Designing a minibinder against a META domain-containing protein

The target is a META domain-containing protein from Tateyamaria, and the sequence used here may be a single domain of it. The binding site is a patch of β-strands and adjoining loops that presents backbone for hydrogen bonding, nonpolar side chains and several arginines.

Target sequence: MIRQCILAAAIVAAAACKSTAAGSGYGGPDTVWRLTTIDGAPAQAKTTLTFPNPGRIAGRAPCNSYFGPLNGTFPRFDAPAIASTRRACPDRSLESRYFAALRAAKSATRNGDTLILSDGSGRQRAVFKRAE

The starting binder, 94 residues long: GLEELAEEFRRQFREVLADEPPEDIPEVEVRENPDGSLTATIVARFSTFSFAGAPPGETTVYELTAPTVEKLRRVVRLFLEEIEEAKRERRRRQ

A model of the two together, with the target as the first chain:
């Protein structure tokens, strides 16, 4: 979704404006990324990642909702601090691994509807498919 | 120390919630985790607006975890911004 407004006929006095629609490497604020793989294993519970505003992540972990700051822009991914609810969670293992993967990630790769978060050694920590 | 940091956060909550019932001010504690990271635990019940999917009046516990004091302050700031947004949403629906 890229919008360009070009005022070609009045170049002497007009600012050519290039309005780039939601086109960050993560998609727009309504784009939902669904976790499919964590540390090389299939994700066993619904887990999502979104980028609702510049500098923010939010989503649903297996038991809790979460949000946090995001440093940098694509392809840099740096989400060192997570705020989450603390609801009862009989099996917290996937959620703990997911939050650890978010905190460890340093970069992102995107290929169409696939988003990959990797740590500083280049290890793939989380793989997502676009749901929206 | 950690208690001084917790009191810093409590002051920030009191400021943002100054126009709300005094019982809506969250409880805040800060601890250092075994790996050296920090966690702020926030026990919140907001009686006049929905917050982060919790309806008015529901008590929810939040854990905010960060590797440094600076990063912890940043996620607390984001939490405070979410409160302000929830209050703005309440106004729009009124």
């Amino acid at each position: 979704m890229i919008r360009q407004c070009i005022l070609a006929a009045a170049i002497v006095a007009a600012a050519a404006c290039k309005s780039t629609a939601a086109g960050s490497g993560y998609g727009g604020p309504d784009t939902v990324w669904r976790l499919t793989t964590i540390d090389g294993a299939p994700a066993q519970a619904k887990t999502t990642l979104t980028f609702p505003n510049p500098g923010r992540i939010a989503g649903r972990a297996p038991c809790n909702s979460y949000f946090g700051p995001l440093n940098g822009t694509f392809p840099r991914f740096d989400a060192p601090a997570i705020a989450s609810t603390r609801r009862a969670c009989p099996d917290r293992s996937l959620e703990s691994r997911y939050f650890a993967a978010l905190r460890a990630a340093k970069s992102a790769t995107r290929n169409g509807d696939t988003l990959i978060l990797s740590d500083g050694s280049g290890r793939q920590r989380a793989v997502f498919k676009r749901a929206e | 120390g950690l208690e001084e940091l917790a009191e810093e956060f409590r002051r920030q909550f009191r400021e943002v919630l100054a126009d709300e019932p005094p019982e809506d001010i969250p409880e805040v504690e800060v601890r250092e985790n075994p790996d050296g990271s920090l966690t702020a635990t926030i026990v919140a019940r907001f009686s006049t607006f929905s917050f982060a999917g919790a309806p008015p009046g529901e008590t929810t516990v939040y854990e905010l975890t960060a590797p440094t004091v600076e990063k912890l302050r940043r996620v607390v700031r984001l939490f405070l911004e979410e409160i302000e947004e929830a209050k703005r949403e309440r106004r729009r629906r009124q």

Nothing here has been assayed: every structure and every effect on binding is a model's prediction.

At the start, the binder's third strand pairs with the target through backbone hydrogen bonds, from binder Val61, Glu63 and Thr65 to target Arg86, Ser84 and Ile82, respectively. The binder's second helix lies across target Phe67, Gly68 and Pro69, and binder glutamates form salt bridges with target Arg56, Arg86 and Arg87. All substitutions are in the binder. Each variant is made from the best design so far, called the current lead, and is compared with it.

1. Ala66→Leu/Arg74→Leu probably leaves the binder holding the target far less tightly, according to the model. In the starting design, Ala66 on the third strand only grazes target Pro80 and Ala81, while Arg74 on the second helix hydrogen-bonds to target Asn71. The variant cannot be placed reliably on the target. A leucine side chain cannot make that hydrogen bond, and it may crowd position 66, but the two effects cannot be separated.

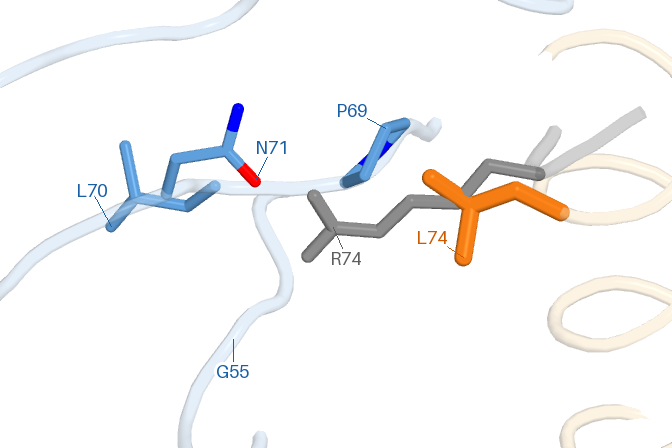
Arg74→Leu near target Pro69, Leu70 and Asn71, with the old side chain gray, the new one orange and target residues blue. Each close-up shows one of several predicted models, with close polar atoms joined by dashes; the discussion ignores those that don't recur across predictions.

2. Predicted affinity after Glu82→Phe stands above that of the current lead. Glu82, on the second helix, forms a salt bridge with target Arg56 and rests against target Phe67. Phenylalanine gives up the salt bridge and packs against both residues. Covering Phe67 with a nonpolar group appears to be worth more here than a charge pair. This variant becomes the lead.

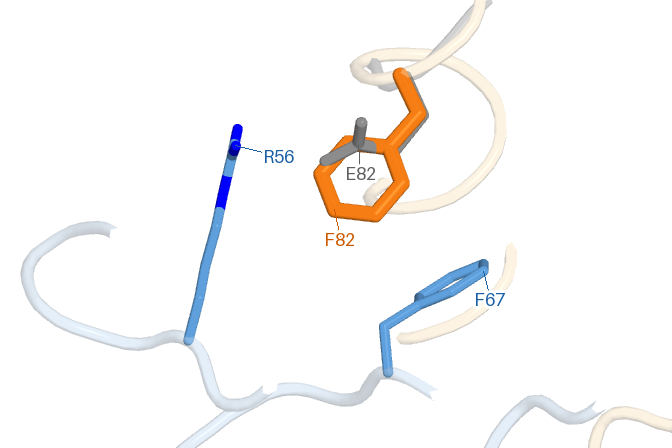
Glu82→Phe beside target Arg56 and Phe67.

3. The Glu81→Arg variant is predicted to bind the target worse. The neighbouring helix residue Glu81 also forms a salt bridge with target Arg56, and arginine replaces it with a positive charge close to another positive charge. Exchanging attraction for repulsion is the likely cost, and Glu81 stays.

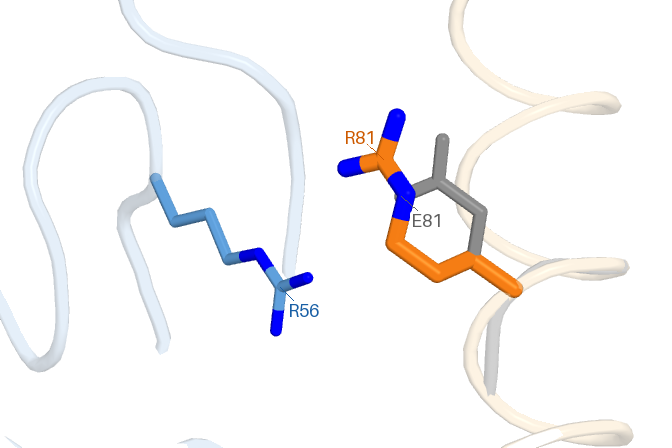
Glu81→Arg near target Arg56, with the old binder laid onto the new pose.

4. Glu58→His/Ala66→Tyr is expected to leave the binder gripping the target much less tightly. Glu58, in a loop, pairs with target Arg87, and Ala66 lightly brushes target Pro80 and Ala81. The model finds no dependable arrangement for the new complex. Histidine removes the negative charge, and tyrosine may be too bulky for the end of the strand; either could be responsible.

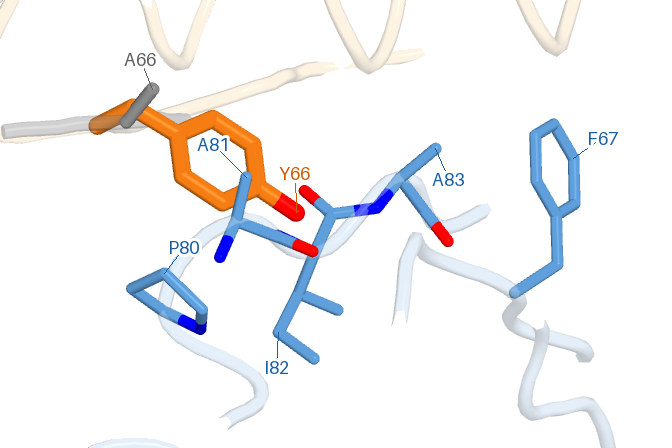
Ala66→Tyr near target Pro80, Ala81 and Ile82, with the variant laid onto the earlier design's pose.

5. Computed affinity after Thr41→Ser/Leu78→Val falls below that of the current lead. Thr41, on the second strand, has only a marginal contact with target Arg86, and serine has no lasting one. Leu78, on the second helix, lies against target Arg56, Phe67, Gly68 and Pro69; the shorter valine keeps the last three but no longer reaches Arg56. Lost reach is a plausible cause, although the serine may contribute.

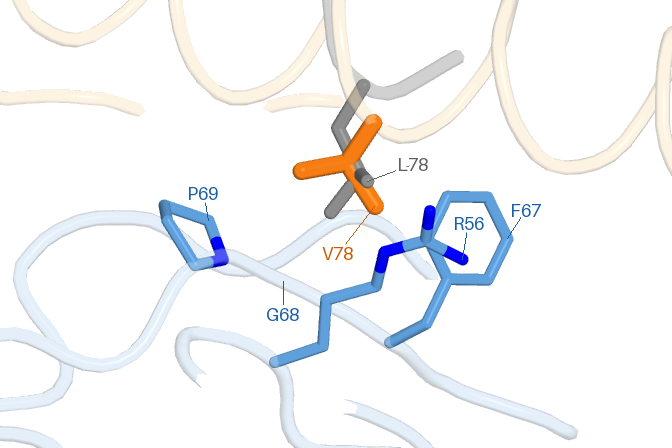
Leu78→Val against target Arg56, Phe67, Gly68 and Pro69.

6. The Tyr62→Val/Glu85→Val variant binds the target far worse in the prediction. In the lead, Tyr62 on the third strand rests on target Thr85, and the binder's Glu85 on the second helix forms a salt bridge with target Arg56. The variant's position on the target is uncertain. It gives up a large aromatic side chain and a complementary charge together, so neither loss can be blamed alone.

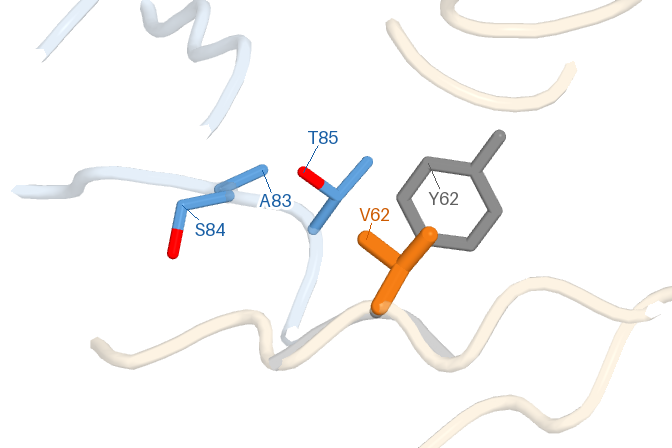
Tyr62→Val near target Ala83, Ser84 and Thr85.

7. The model suggests that Ala66→Ile/Glu85→Gly leaves the binder much less tightly bound. Again, no trustworthy complex emerges. Isoleucine adds branched bulk where alanine just meets target Pro80 and Ala81, while glycine removes the salt bridge to target Arg56 and tends to destabilize helices. Every enlargement of Ala66 has fared badly, which hints at limited room, but each comes with a second substitution.

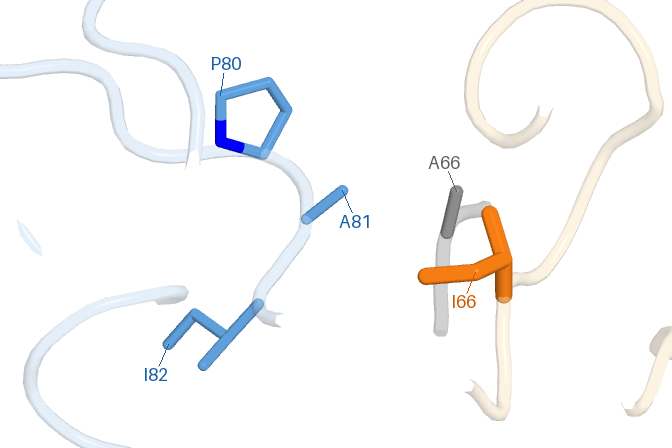
Ala66→Ile beside target Pro80, Ala81 and Ile82.

8. Modelled affinity after Phe82→Asp is lower than that of the current lead. Aspartate gains a salt bridge with target Arg56 but abandons the packing against Arg56 and Phe67, and binder Glu81 loses its own bridge to that arginine. The new charge pair thus seems only to displace an existing one. As in variant 2, the nonpolar residue outperforms an acid at position 82, so Phe82 stays.

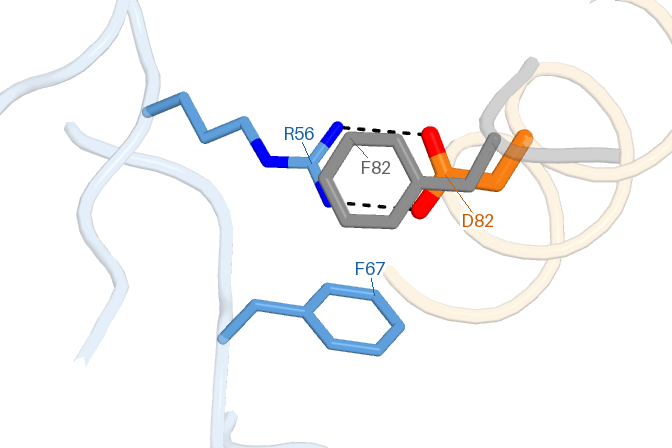
Phe82→Asp beside target Arg56 and Phe67.

9. The Val61→Glu/Glu63→Thr variant is expected to bind the target much worse. Both third-strand positions keep their backbone hydrogen bonds, to target Arg86 and Ser84, and both still lie against Arg86. The salt bridge with Arg86 simply moves from position 63 to position 61. These contacts do not explain so large a drop, a reminder that similar interactions need not make equivalent designs.

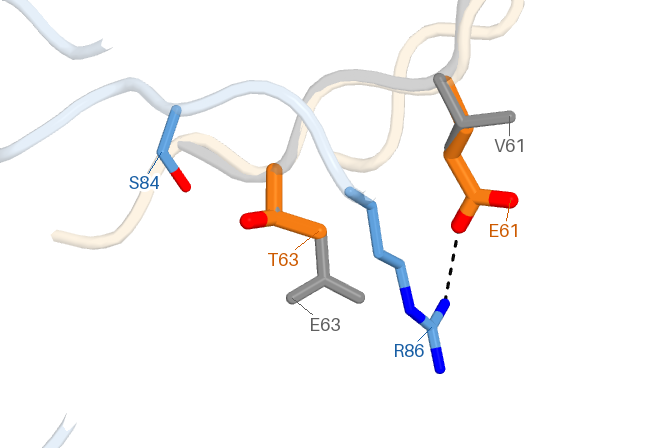
Val61→Glu/Glu63→Thr alongside target Ser84 and Arg86.

10. Arg74→Tyr is predicted to leave the binder holding on far less tightly. In the lead, Arg74 touches target Pro69 and hydrogen-bonds to target Asn71. Tyrosine does both and also reaches target Pro80, while elsewhere binder Glu58 loses its salt bridge with target Arg87. The local contacts do not account for the outcome, and the distant loss may be only part of it. Arg74 is retained.

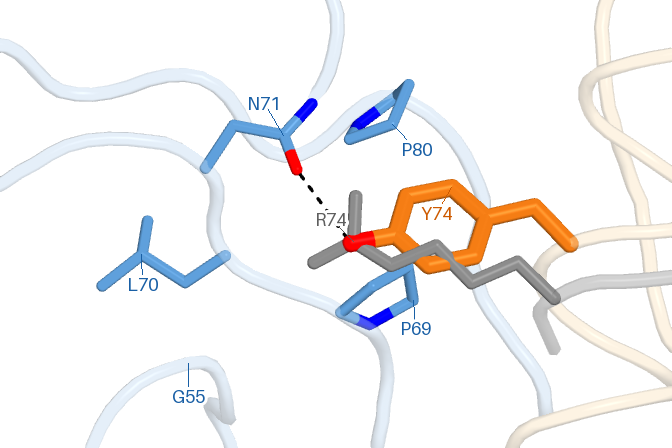
Arg74→Tyr among target Pro69, Asn71 and Pro80.

11. Affinity after Glu81→Met is computed to lie below that of the current lead. Methionine only skims target Arg56, where glutamate makes a salt bridge, and the bridge from binder Glu58 to target Arg87 also disappears. Since both a neutral and a positive replacement fall short, the negative charge at position 81 appears useful in itself.

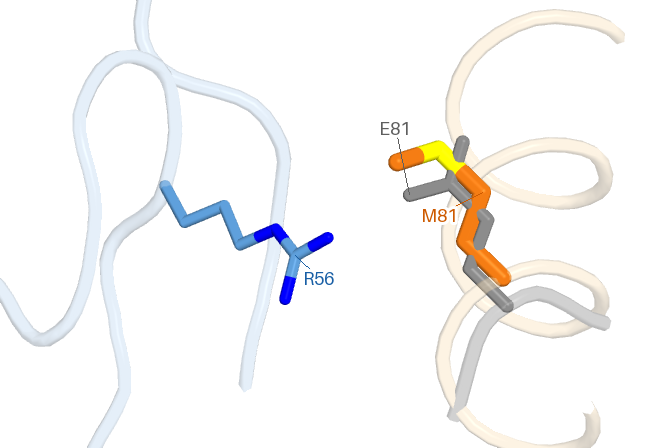
Glu81→Met near target Arg56.

12. The Gln12→Leu/Phe82→Val variant is predicted to bind the target better. Position 12, on the first helix, makes no persistent target contact with either side chain. Valine at 82 keeps the packing against target Phe67 and lets go of target Arg56. An aromatic ring is evidently not required there, but the contacts do not explain the gain, which could also arise from Leu12 acting on the binder's own fold. Both substitutions enter the lead.

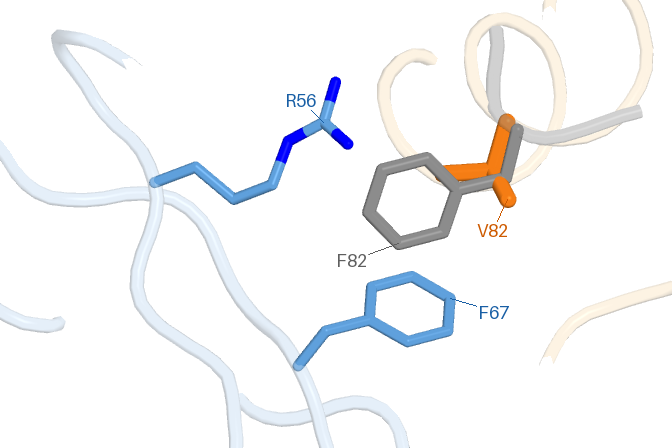
Phe82→Val beside target Arg56 and Phe67.

13. Ala52→Met/Arg77→Glu probably leaves the binder holding the target more tightly, as modelled. Ala52, in a loop, hardly reaches target Phe67, whereas the long, flexible methionine spreads over target Ser65, Tyr66, Phe67, Ser84 and Thr85. Position 77, on the second helix, has no consistent target contact before or after. The added packing is an attractive explanation, though Glu77 might help by making the binder more negative near an arginine-rich site. Both are carried forward.

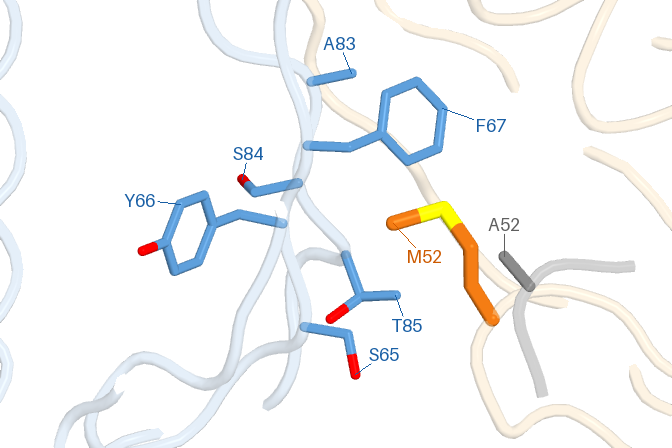
Ala52→Met against target Ser65, Tyr66, Phe67, Ser84 and Thr85.

14. Predicted affinity after Glu58→Asp/Val75→Arg stands far below that of the current lead. By now Glu58 only brushes target Arg87, while Val75 on the second helix nestles against target Pro69, Ala81 and Ala83. The model cannot settle on a binding position for the variant. Forcing a long, charged side chain into that nonpolar patch seems the likelier cause, although it is not tested alone.

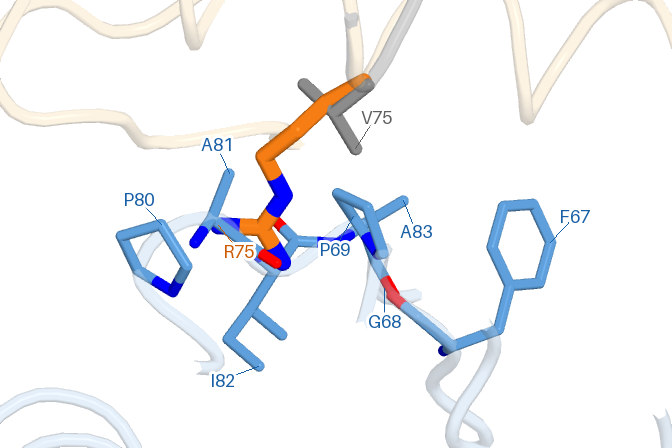
Val75→Arg near target Pro69, Ala81 and Ala83, with the variant laid onto the earlier design's pose.

15. The Met52→Glu/Leu64→Ile variant binds the target worse in the model. Glutamate keeps only target Phe67 from the broad patch that methionine covers, and Ile64 on the third strand rests on target Ala83 as leucine does. Binder Tyr62 gains contact with Phe67, but further along the strand Thr65 loses its backbone hydrogen bond to target Ile82, and Ala66 and Pro67 lose their packing on target Ala81 and Pro80. The result fits a role for Met52, though Ile64 could also be disturbing the strand.

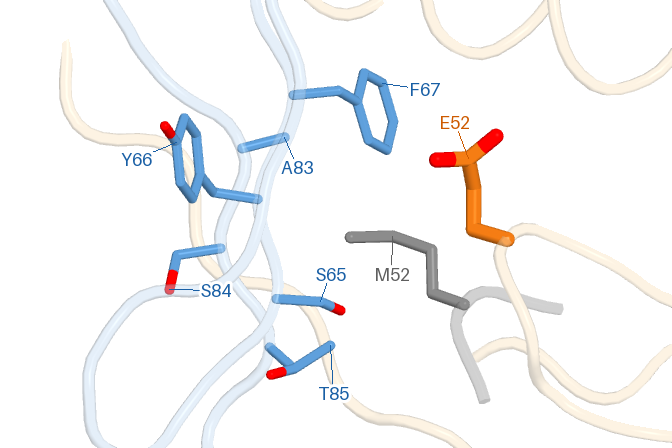
Met52→Glu near target Ser65, Tyr66, Phe67, Ser84 and Thr85.

16. Val75→Pro/Glu85→Arg is expected to leave the binder far less tightly attached. The variant has no well-defined placement on the target. Proline, which tends to break helices, replaces the valine that fits against target Pro69, Ala81 and Ala83, and arginine puts a like charge where Glu85 pairs with target Arg56. Either could be enough.

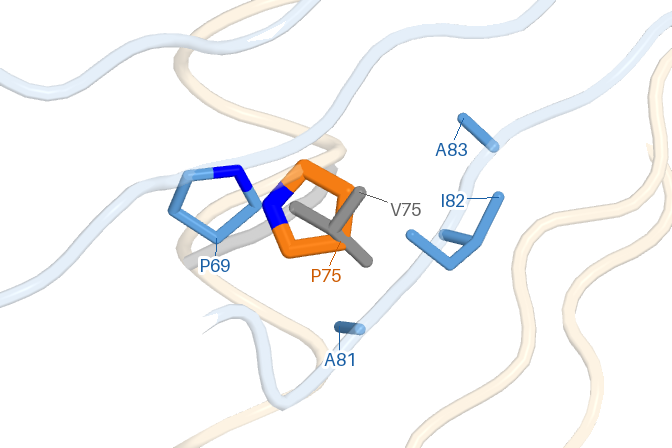
Val75→Pro near target Pro69, Ala81 and Ala83.

17. Computed affinity after Leu78→Gln is about level with that of the current lead. Glutamine preserves leucine's packing against target Arg56, Phe67, Gly68 and Pro69 and adds hydrogen bonds to the backbone of target Gly55 and Gly68. Those bonds may only repay the cost of taking a polar group out of water. Together with variant 5, this suggests that reach matters more than strict hydrophobicity here. The lead keeps Leu78.

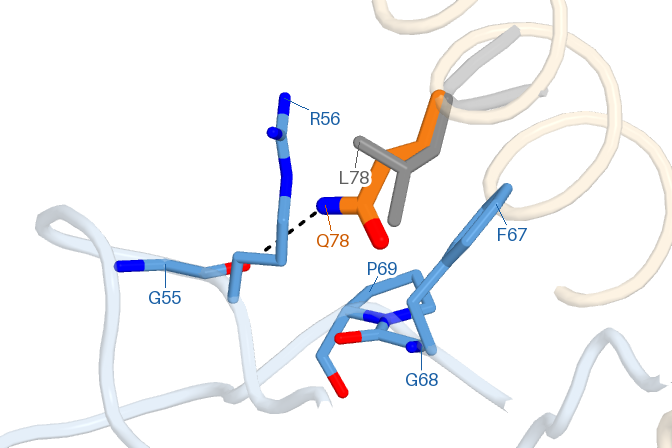
Leu78→Gln among target Gly55, Arg56, Phe67, Gly68 and Pro69.

The best design overall is variant 13, which differs from the start by Gln12→Leu/Ala52→Met/Arg77→Glu/Glu82→Val. It is predicted to bind far better than the starting design, and its interface is modelled with confidence.

Final sequence: GLEELAEEFRRLFREVLADEPPEDIPEVEVRENPDGSLTATIVARFSTFSFMGAPPGETTVYELTAPTVEKLRRVVELFLEVIEEAKRERRRRQ

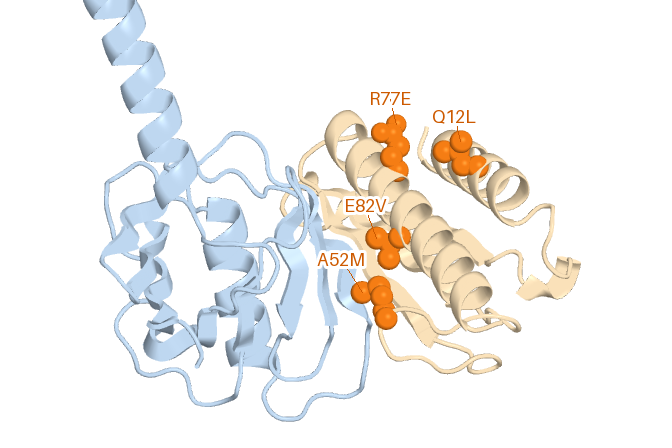
The whole final complex, with the target pale blue, the binder pale orange and the side chains that differ from the start as orange spheres.

For this target, the predictions favor a binder strand that pairs with target Ile82, Ser84 and Arg86 through the backbone of binder positions 65, 63 and 61. Along that strand they favor keeping Val61, Tyr62, a glutamate at 63 facing target Arg86, and a small residue at 66, although these positions are only tested in double substitutions.

Around target Phe67 and Pro69, they favor mostly nonpolar cover: a long methionine at binder position 52, a compact valine at 75, Phe79, and a hydrophobic residue at 82. Position 78 appears to need the reach of leucine or glutamine. At the polar margins, the favored residues are glutamates at binder positions 81 and 85 facing target Arg56, and arginine at 74 beside target Asn71.

The clearest things to avoid, each tested singly, are an acid at 82, arginine or methionine at 81, and tyrosine at 74. Paired substitutions also argue against bulk at 66, arginine or proline at 75, removing the acid at 85, and moving the strand's glutamate from 63 to 61.